The target is a TetR/AcrR family transcriptional regulator C-terminal domain-containing protein from Propionibacteriaceae. Its binding site combines a partly hydrophobic helical surface with neighbouring loops and a short strand that leads into an arginine-rich stretch.

Target sequence: MARITEEDPRYLRVRASLVSALFELAAEVPADEISVSQLASAAGVSRTTFYSHSSSPAQLLADTLVERLAPRLDALADEMTVPGVEYVELWREAYTALLEHVQEHRAVYETLLATSSFTLSSLVQYLESVATRSVDAVVAQFAEPHVTALWRTMAIQQQVRGSIAMIKAWLDTGLADPPDVVIDTYLTLAPPWQLARPDETGHITLRRIRSAQPAAANSS

The starting design is a 67-residue minibinder with two helices: MKARELTAKEMLDLFAEFDRKKAEAFQEIFAEAKKNGMSDKELYDRLWDAVDELDEEFSEKAKELQD

All structures and binding effects here are computed rather than measured, so they may be mistaken. Each mutant is made from, and compared with, the working design, meaning the best one so far.

With D45Y and F58Q, the binder ends up with far worse predicted binding. Its Asp45 had formed a salt bridge with target Arg210, while its Phe58 lay against target Ala196, Ile204 and Leu206. The mutant cannot be placed reliably on the target. Losing either the charge pair or the hydrophobic packing could be responsible, and both original residues stay.

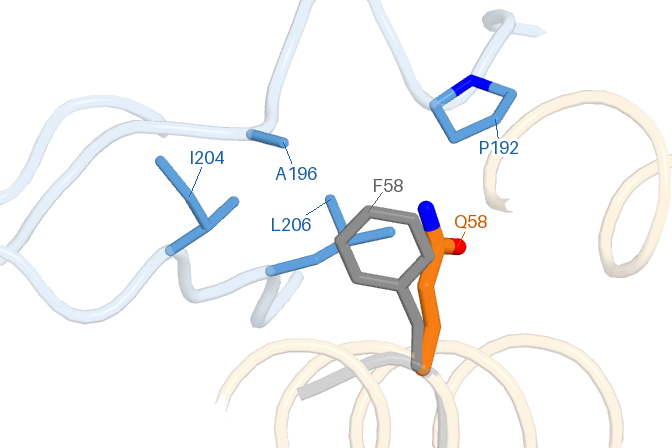
F58Q, overlaid on the earlier pose, with the old side chain gray, the new one orange, and target residues including Ala196, Ile204 and Leu206 blue. These views use one predicted model apiece and draw its polar contacts as dashes; the discussion ignores those that don't recur across predictions.

Once T7K and W48F are introduced, the design becomes a much weaker binder in the model, with no dependable placement. Binder Thr7 had only grazed target Ala143 and Glu144, whereas binder Trp48 covered target Asp184, Leu187, Thr188, Arg208 and Arg210. A smaller ring might cover that patch less well, but the two substitutions' effects cannot be separated.

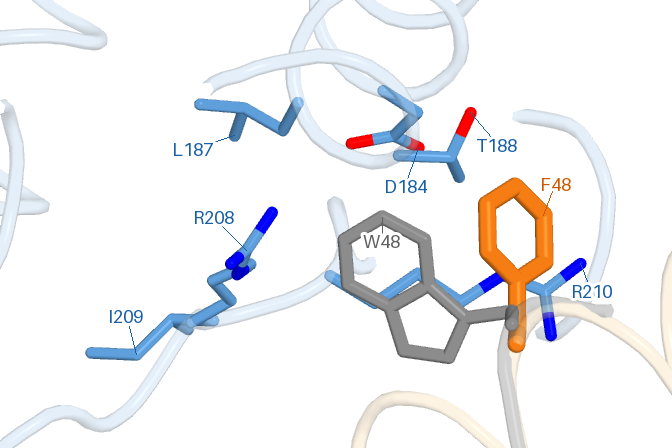
W48F, overlaid on the earlier pose, beside target Asp184, Leu187, Thr188 and Arg210.

For predicted binding, T7F alone is severely detrimental. Again no convincing complex emerges. The threonine's faint contacts with target Ala143 and Glu144 do not explain this. It sits just before the binder's first helix, where threonine often serves as a cap, so its role may be structural.

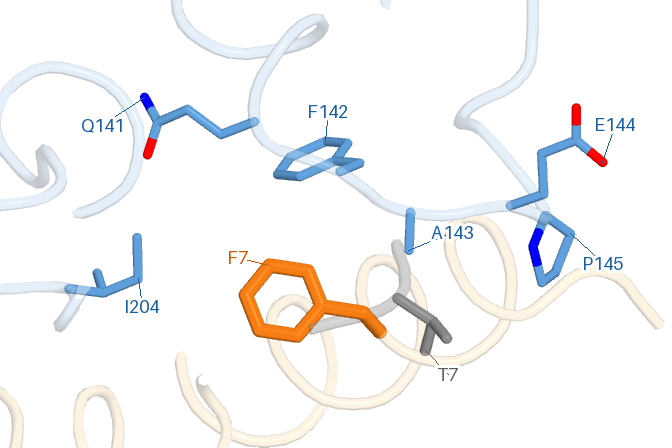
T7F, overlaid on the earlier pose, near target Ala143 and Glu144.

The F15S/F18Y mutant is expected to bind more avidly than the working design. In the binder's first helix, Ser15 still touches target Pro192 and Trp193 and adds a hydrogen bond to the latter's backbone. Binder Tyr18 keeps the ring contacts with target Pro192 and Leu206 and hydrogen-bonds to target Arg208. Either new hydroxyl could be helping, and both substitutions are carried forward.

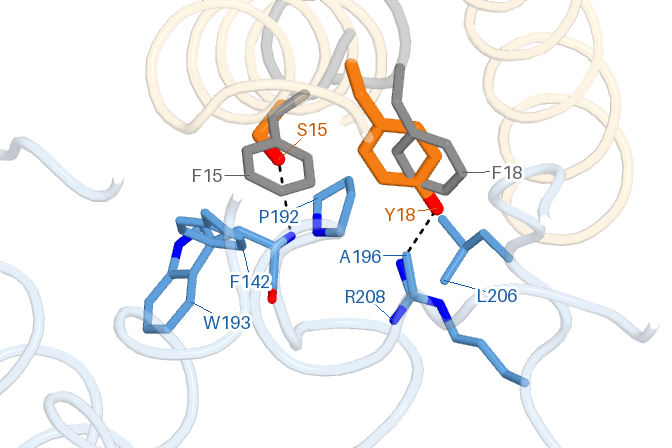
F15S and F18Y beside target Pro192, Trp193, Leu206 and Arg208.

Judged against the working design, the K22V mutant's modelled hold is looser. Binder Lys22, in the first helix, hydrogen-bonds to the backbone of target Thr188, while valine makes no lasting contact. That bond apparently outweighs any repulsion from the nearby target Arg208, and the lysine stays.

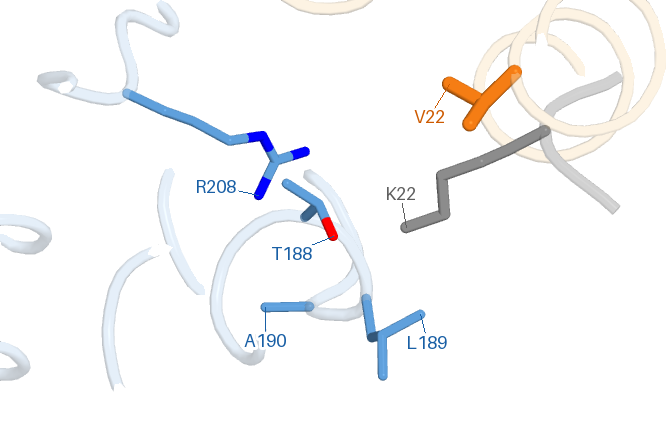
K22V near target Thr188 and Arg208.

As for E5K, the binder ends up with better predicted binding. Both side chains rest against target Ala143 from the binder's N-terminal loop, so the contacts do not explain the gain. Reversing the charge may improve longer-range electrostatics. Lys5 joins the working design.

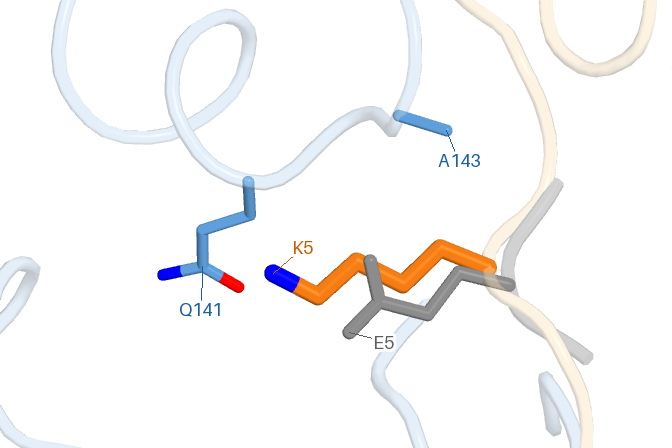
E5K beside target Gln141 and Ala143.

Once K22V and Y44R are introduced, the design is predicted to become a weaker binder. Valine again gives up the bond to target Thr188. In the binder's second helix, Tyr44 had brushed target Asp184, Thr185 and Arg210, but arginine finds no stable partner. Binder Trp48 also loses contact with target Arg208 and Arg210. Since K22V is unfavourable alone, the arginine's share is unclear. Neither is kept.

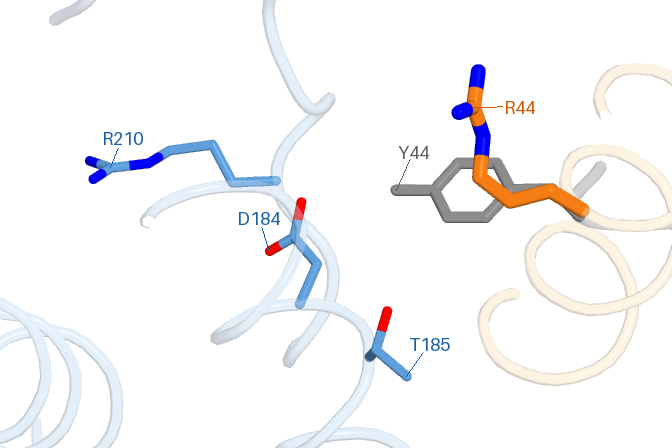
Y44R near target Asp184, Thr185 and Arg210.

For computed binding, Y44F with A62K is strongly detrimental. Binder Phe44 settles against target Thr185, but binder Lys62 only skims target Ile204, against which alanine had packed. Binder Met11 loses its contact with that isoleucine too. A long, charged side chain may suit this hydrophobic spot poorly, though the missing tyrosine hydroxyl could also matter. Both are dropped.

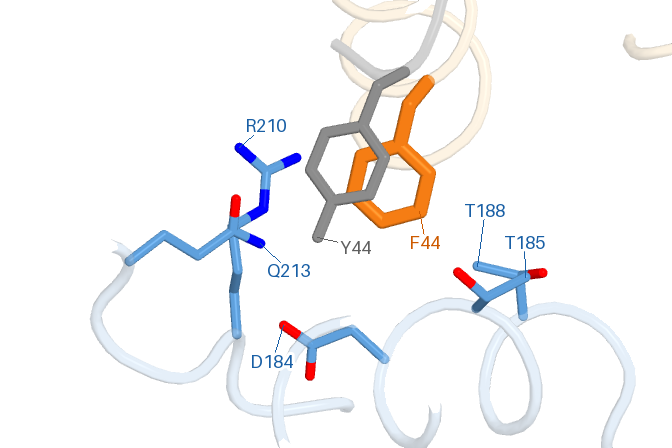
Y44F beside target Asp184, Thr185, Thr188 and Arg210.

The K5F mutant is expected to bind less avidly than the working design. Phenylalanine touches target Ala143 just as lysine does, so the contacts offer no explanation. Lysine has now outperformed both an acidic and an aromatic residue here, suggesting that its positive charge is useful, and it remains.

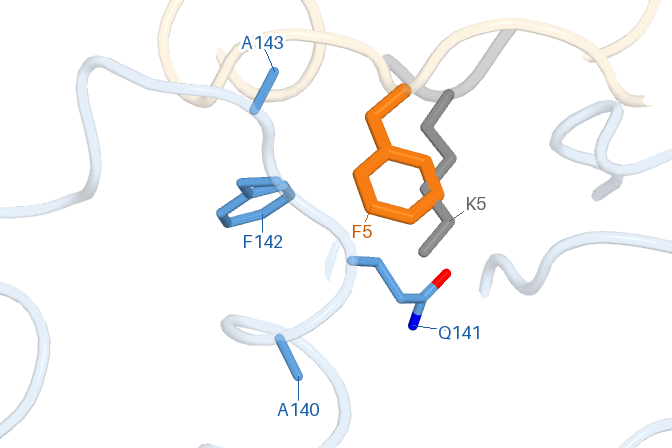
K5F beside target Ala140, Phe142 and Ala143.

Judged against the working design, the D19W mutant's predicted hold is far looser. Binder Asp19 lightly touches target Pro191 and Pro192. Tryptophan instead grazes target Leu189, and binder Ser15, one helical turn away, loses its packing against target Trp193. The bulky ring seems to disturb its neighbours without finding a pocket, so aspartate stays.

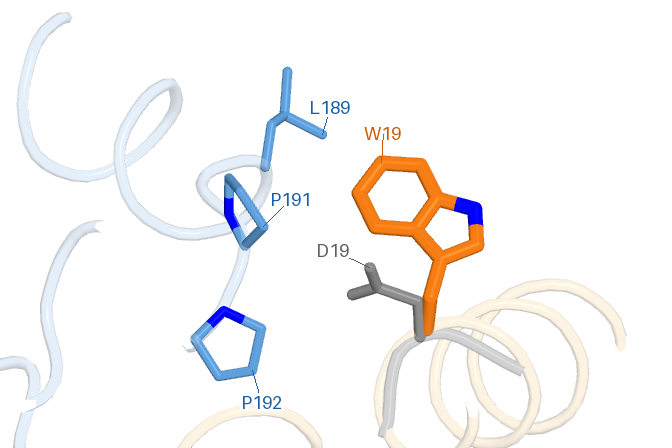
D19W near target Leu189, Pro191 and Pro192.

As for D55N, the binder ends up binding worse in the model. Asp55, in its second helix, forms both a salt bridge and a backbone hydrogen bond with target Arg208. Neutral asparagine bonds to the backbone of target Arg207 instead, and binder Tyr18 also lets go of Arg208. Binder Asp52 picks up a salt bridge to Arg208, apparently too little to compensate. Asp55 is retained.

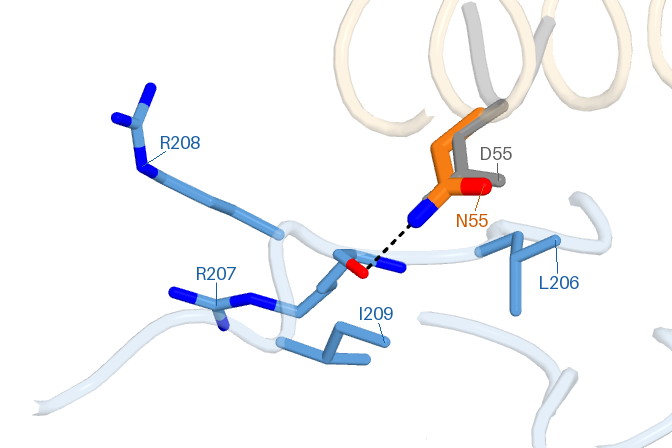
D55N beside target Leu206, Arg207 and Arg208.

Once S15Y and V51L are introduced, the design is predicted to become a tighter binder. Binder Tyr15 meets target Pro192 and Trp193, and binder Leu51 meets target Thr188 and Arg208, the same partners as before. The larger side chains may fill these spaces more fully, although neither can be credited alone. Elsewhere, some N-terminal contacts disappear while binder Lys5 gains a hydrogen bond to the backbone of target Ala140. Both substitutions enter the working design.

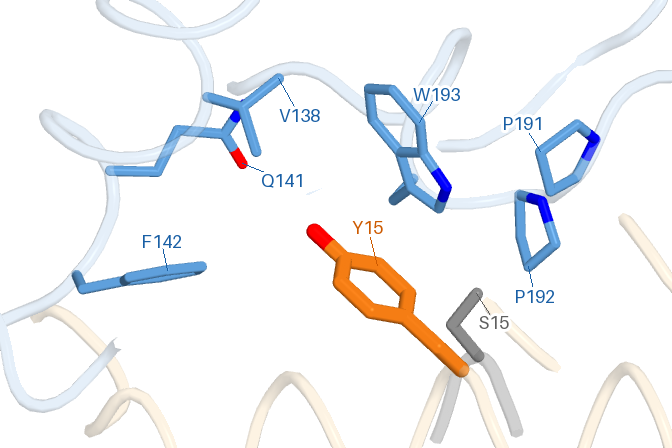
S15Y among target Phe142, Pro192 and Trp193.

For predicted binding, A8G with D19E is roughly neutral. At the start of the binder's first helix, Gly8 trades alanine's packing against target Phe142 for a backbone hydrogen bond with target Pro145. Binder Glu19 touches target Pro192 as aspartate does. The gains and losses may cancel, and the working design is unchanged.

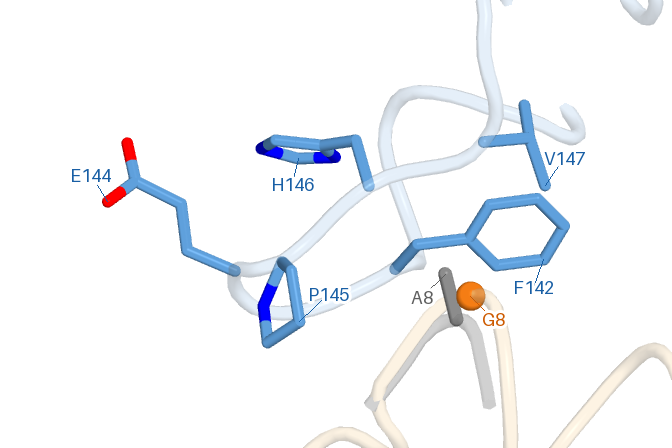
A8G near target Phe142 and Pro145.

The D19E single mutant is expected to bind about as well as the working design. Contact with target Pro192 persists, as does the negative charge. The position seems to tolerate one extra methylene without benefiting from it, so the substitution is not adopted.

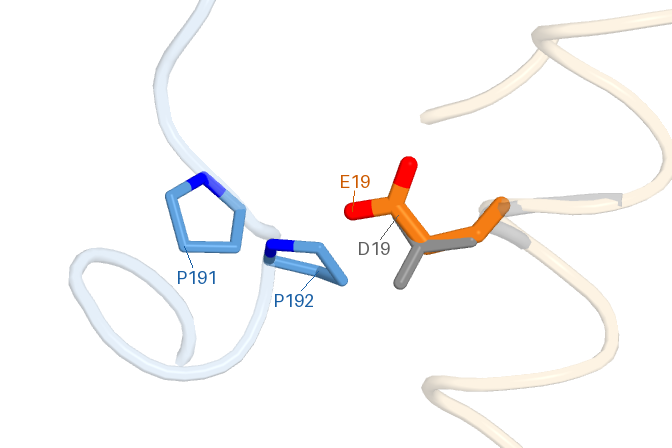
D19E beside target Pro191 and Pro192.

Judged against the working design, the D19R/K22F mutant's computed hold is looser. Binder Arg19 loses the aspartate's contact with target Pro192. Binder Phe22 merely brushes target Thr188, and its ring cannot replace the lysine's hydrogen bond. This echoes K22V, though the charge reversal may contribute. Neither is kept.

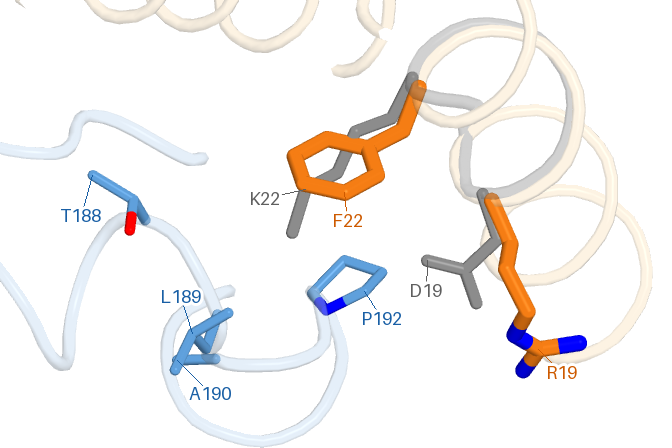
D19R and K22F near target Thr188 and Pro192.

With W48L and D55N together, the binder ends up with about the same predicted binding as before. Of the tryptophan's broad footprint, leucine keeps only target Asp184 and Arg210, and asparagine again forfeits the salt bridge to target Arg208. However, binder Tyr44 and Leu47 now reach target Thr188, and binder Asp49 pairs with target Arg210. These contacts may offset the losses, although the working design has also changed since D55N was tried alone. The pair is not adopted.

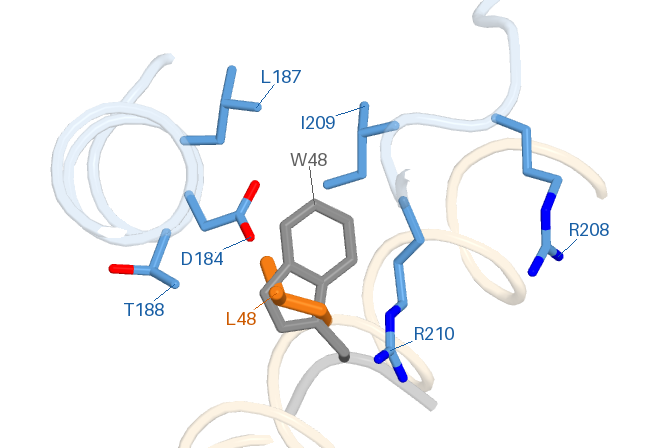
W48L beside target Asp184, Thr188, Arg208 and Arg210.

Once D55E is introduced, the design becomes a weaker binder in the model. Glutamate preserves the salt bridge and backbone bond to target Arg208, along with packing against target Leu206 and Arg207, so its own contacts do not explain the decline. Binder Leu51 does lose touch with Arg208, hinting that the longer side chain shifts that arginine. Aspartate stays.

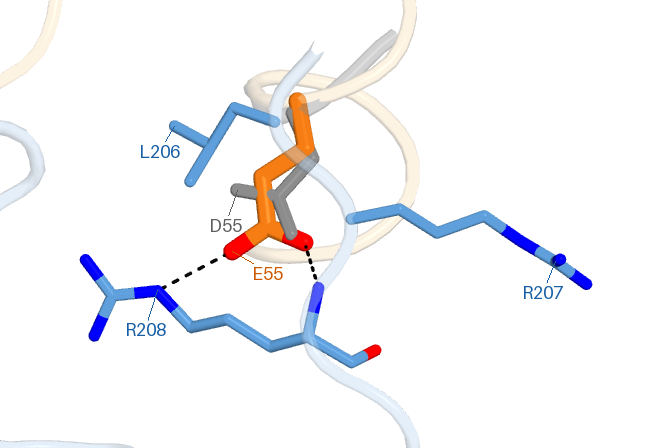
D55E beside target Leu206, Arg207 and Arg208.

The best design overall carries E5K, F15Y, F18Y and V51L relative to the start. It is predicted to bind far better than the starting design, and its interface is modelled with confidence.

Final sequence: MKARKLTAKEMLDLYAEYDRKKAEAFQEIFAEAKKNGMSDKELYDRLWDALDELDEEFSEKAKELQD

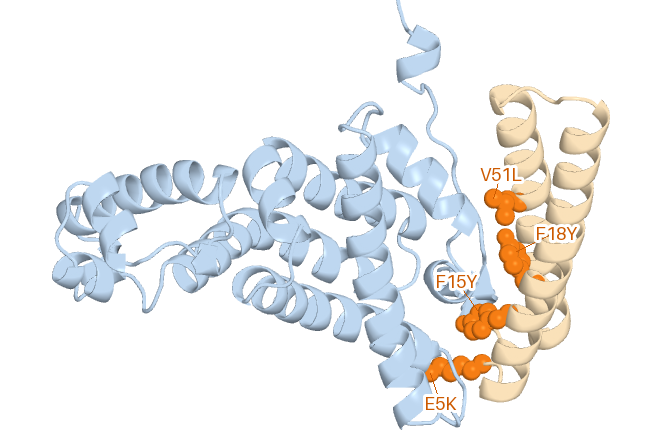
The final complex, with the target pale blue, the binder pale orange and the side chains that differ from the start as orange spheres.

Against this target, the predictions favour aromatic and aliphatic packing supported by well-placed polar groups. On the binder's first helix, that means Tyr15 against target Pro192 and Trp193, Tyr18 hydrogen-bonding to target Arg208, and Lys22 reaching the backbone of target Thr188, with either acidic residue at binder position 19. On the second helix, the favoured arrangement surrounds target Arg208 with binder Trp48, Leu51 and the short, acidic Asp55, although leucine at 48 combined with asparagine at 55 does about as well. It also keeps binder Asp45 paired with target Arg210 and binder Phe58 against target Ile204 and Leu206.

In the binder's N-terminal loop, the predictions prefer lysine at position 5 and threonine at position 7, despite the threonine's slight contact. They argue against phenylalanine at either site, tryptophan at 19, removing the hydrogen-bond donor at 22, and lengthening or neutralising Asp55 on its own. Polar replacements at binder positions 58 and 62, facing target Ile204, also look risky, though that evidence comes only from double mutants.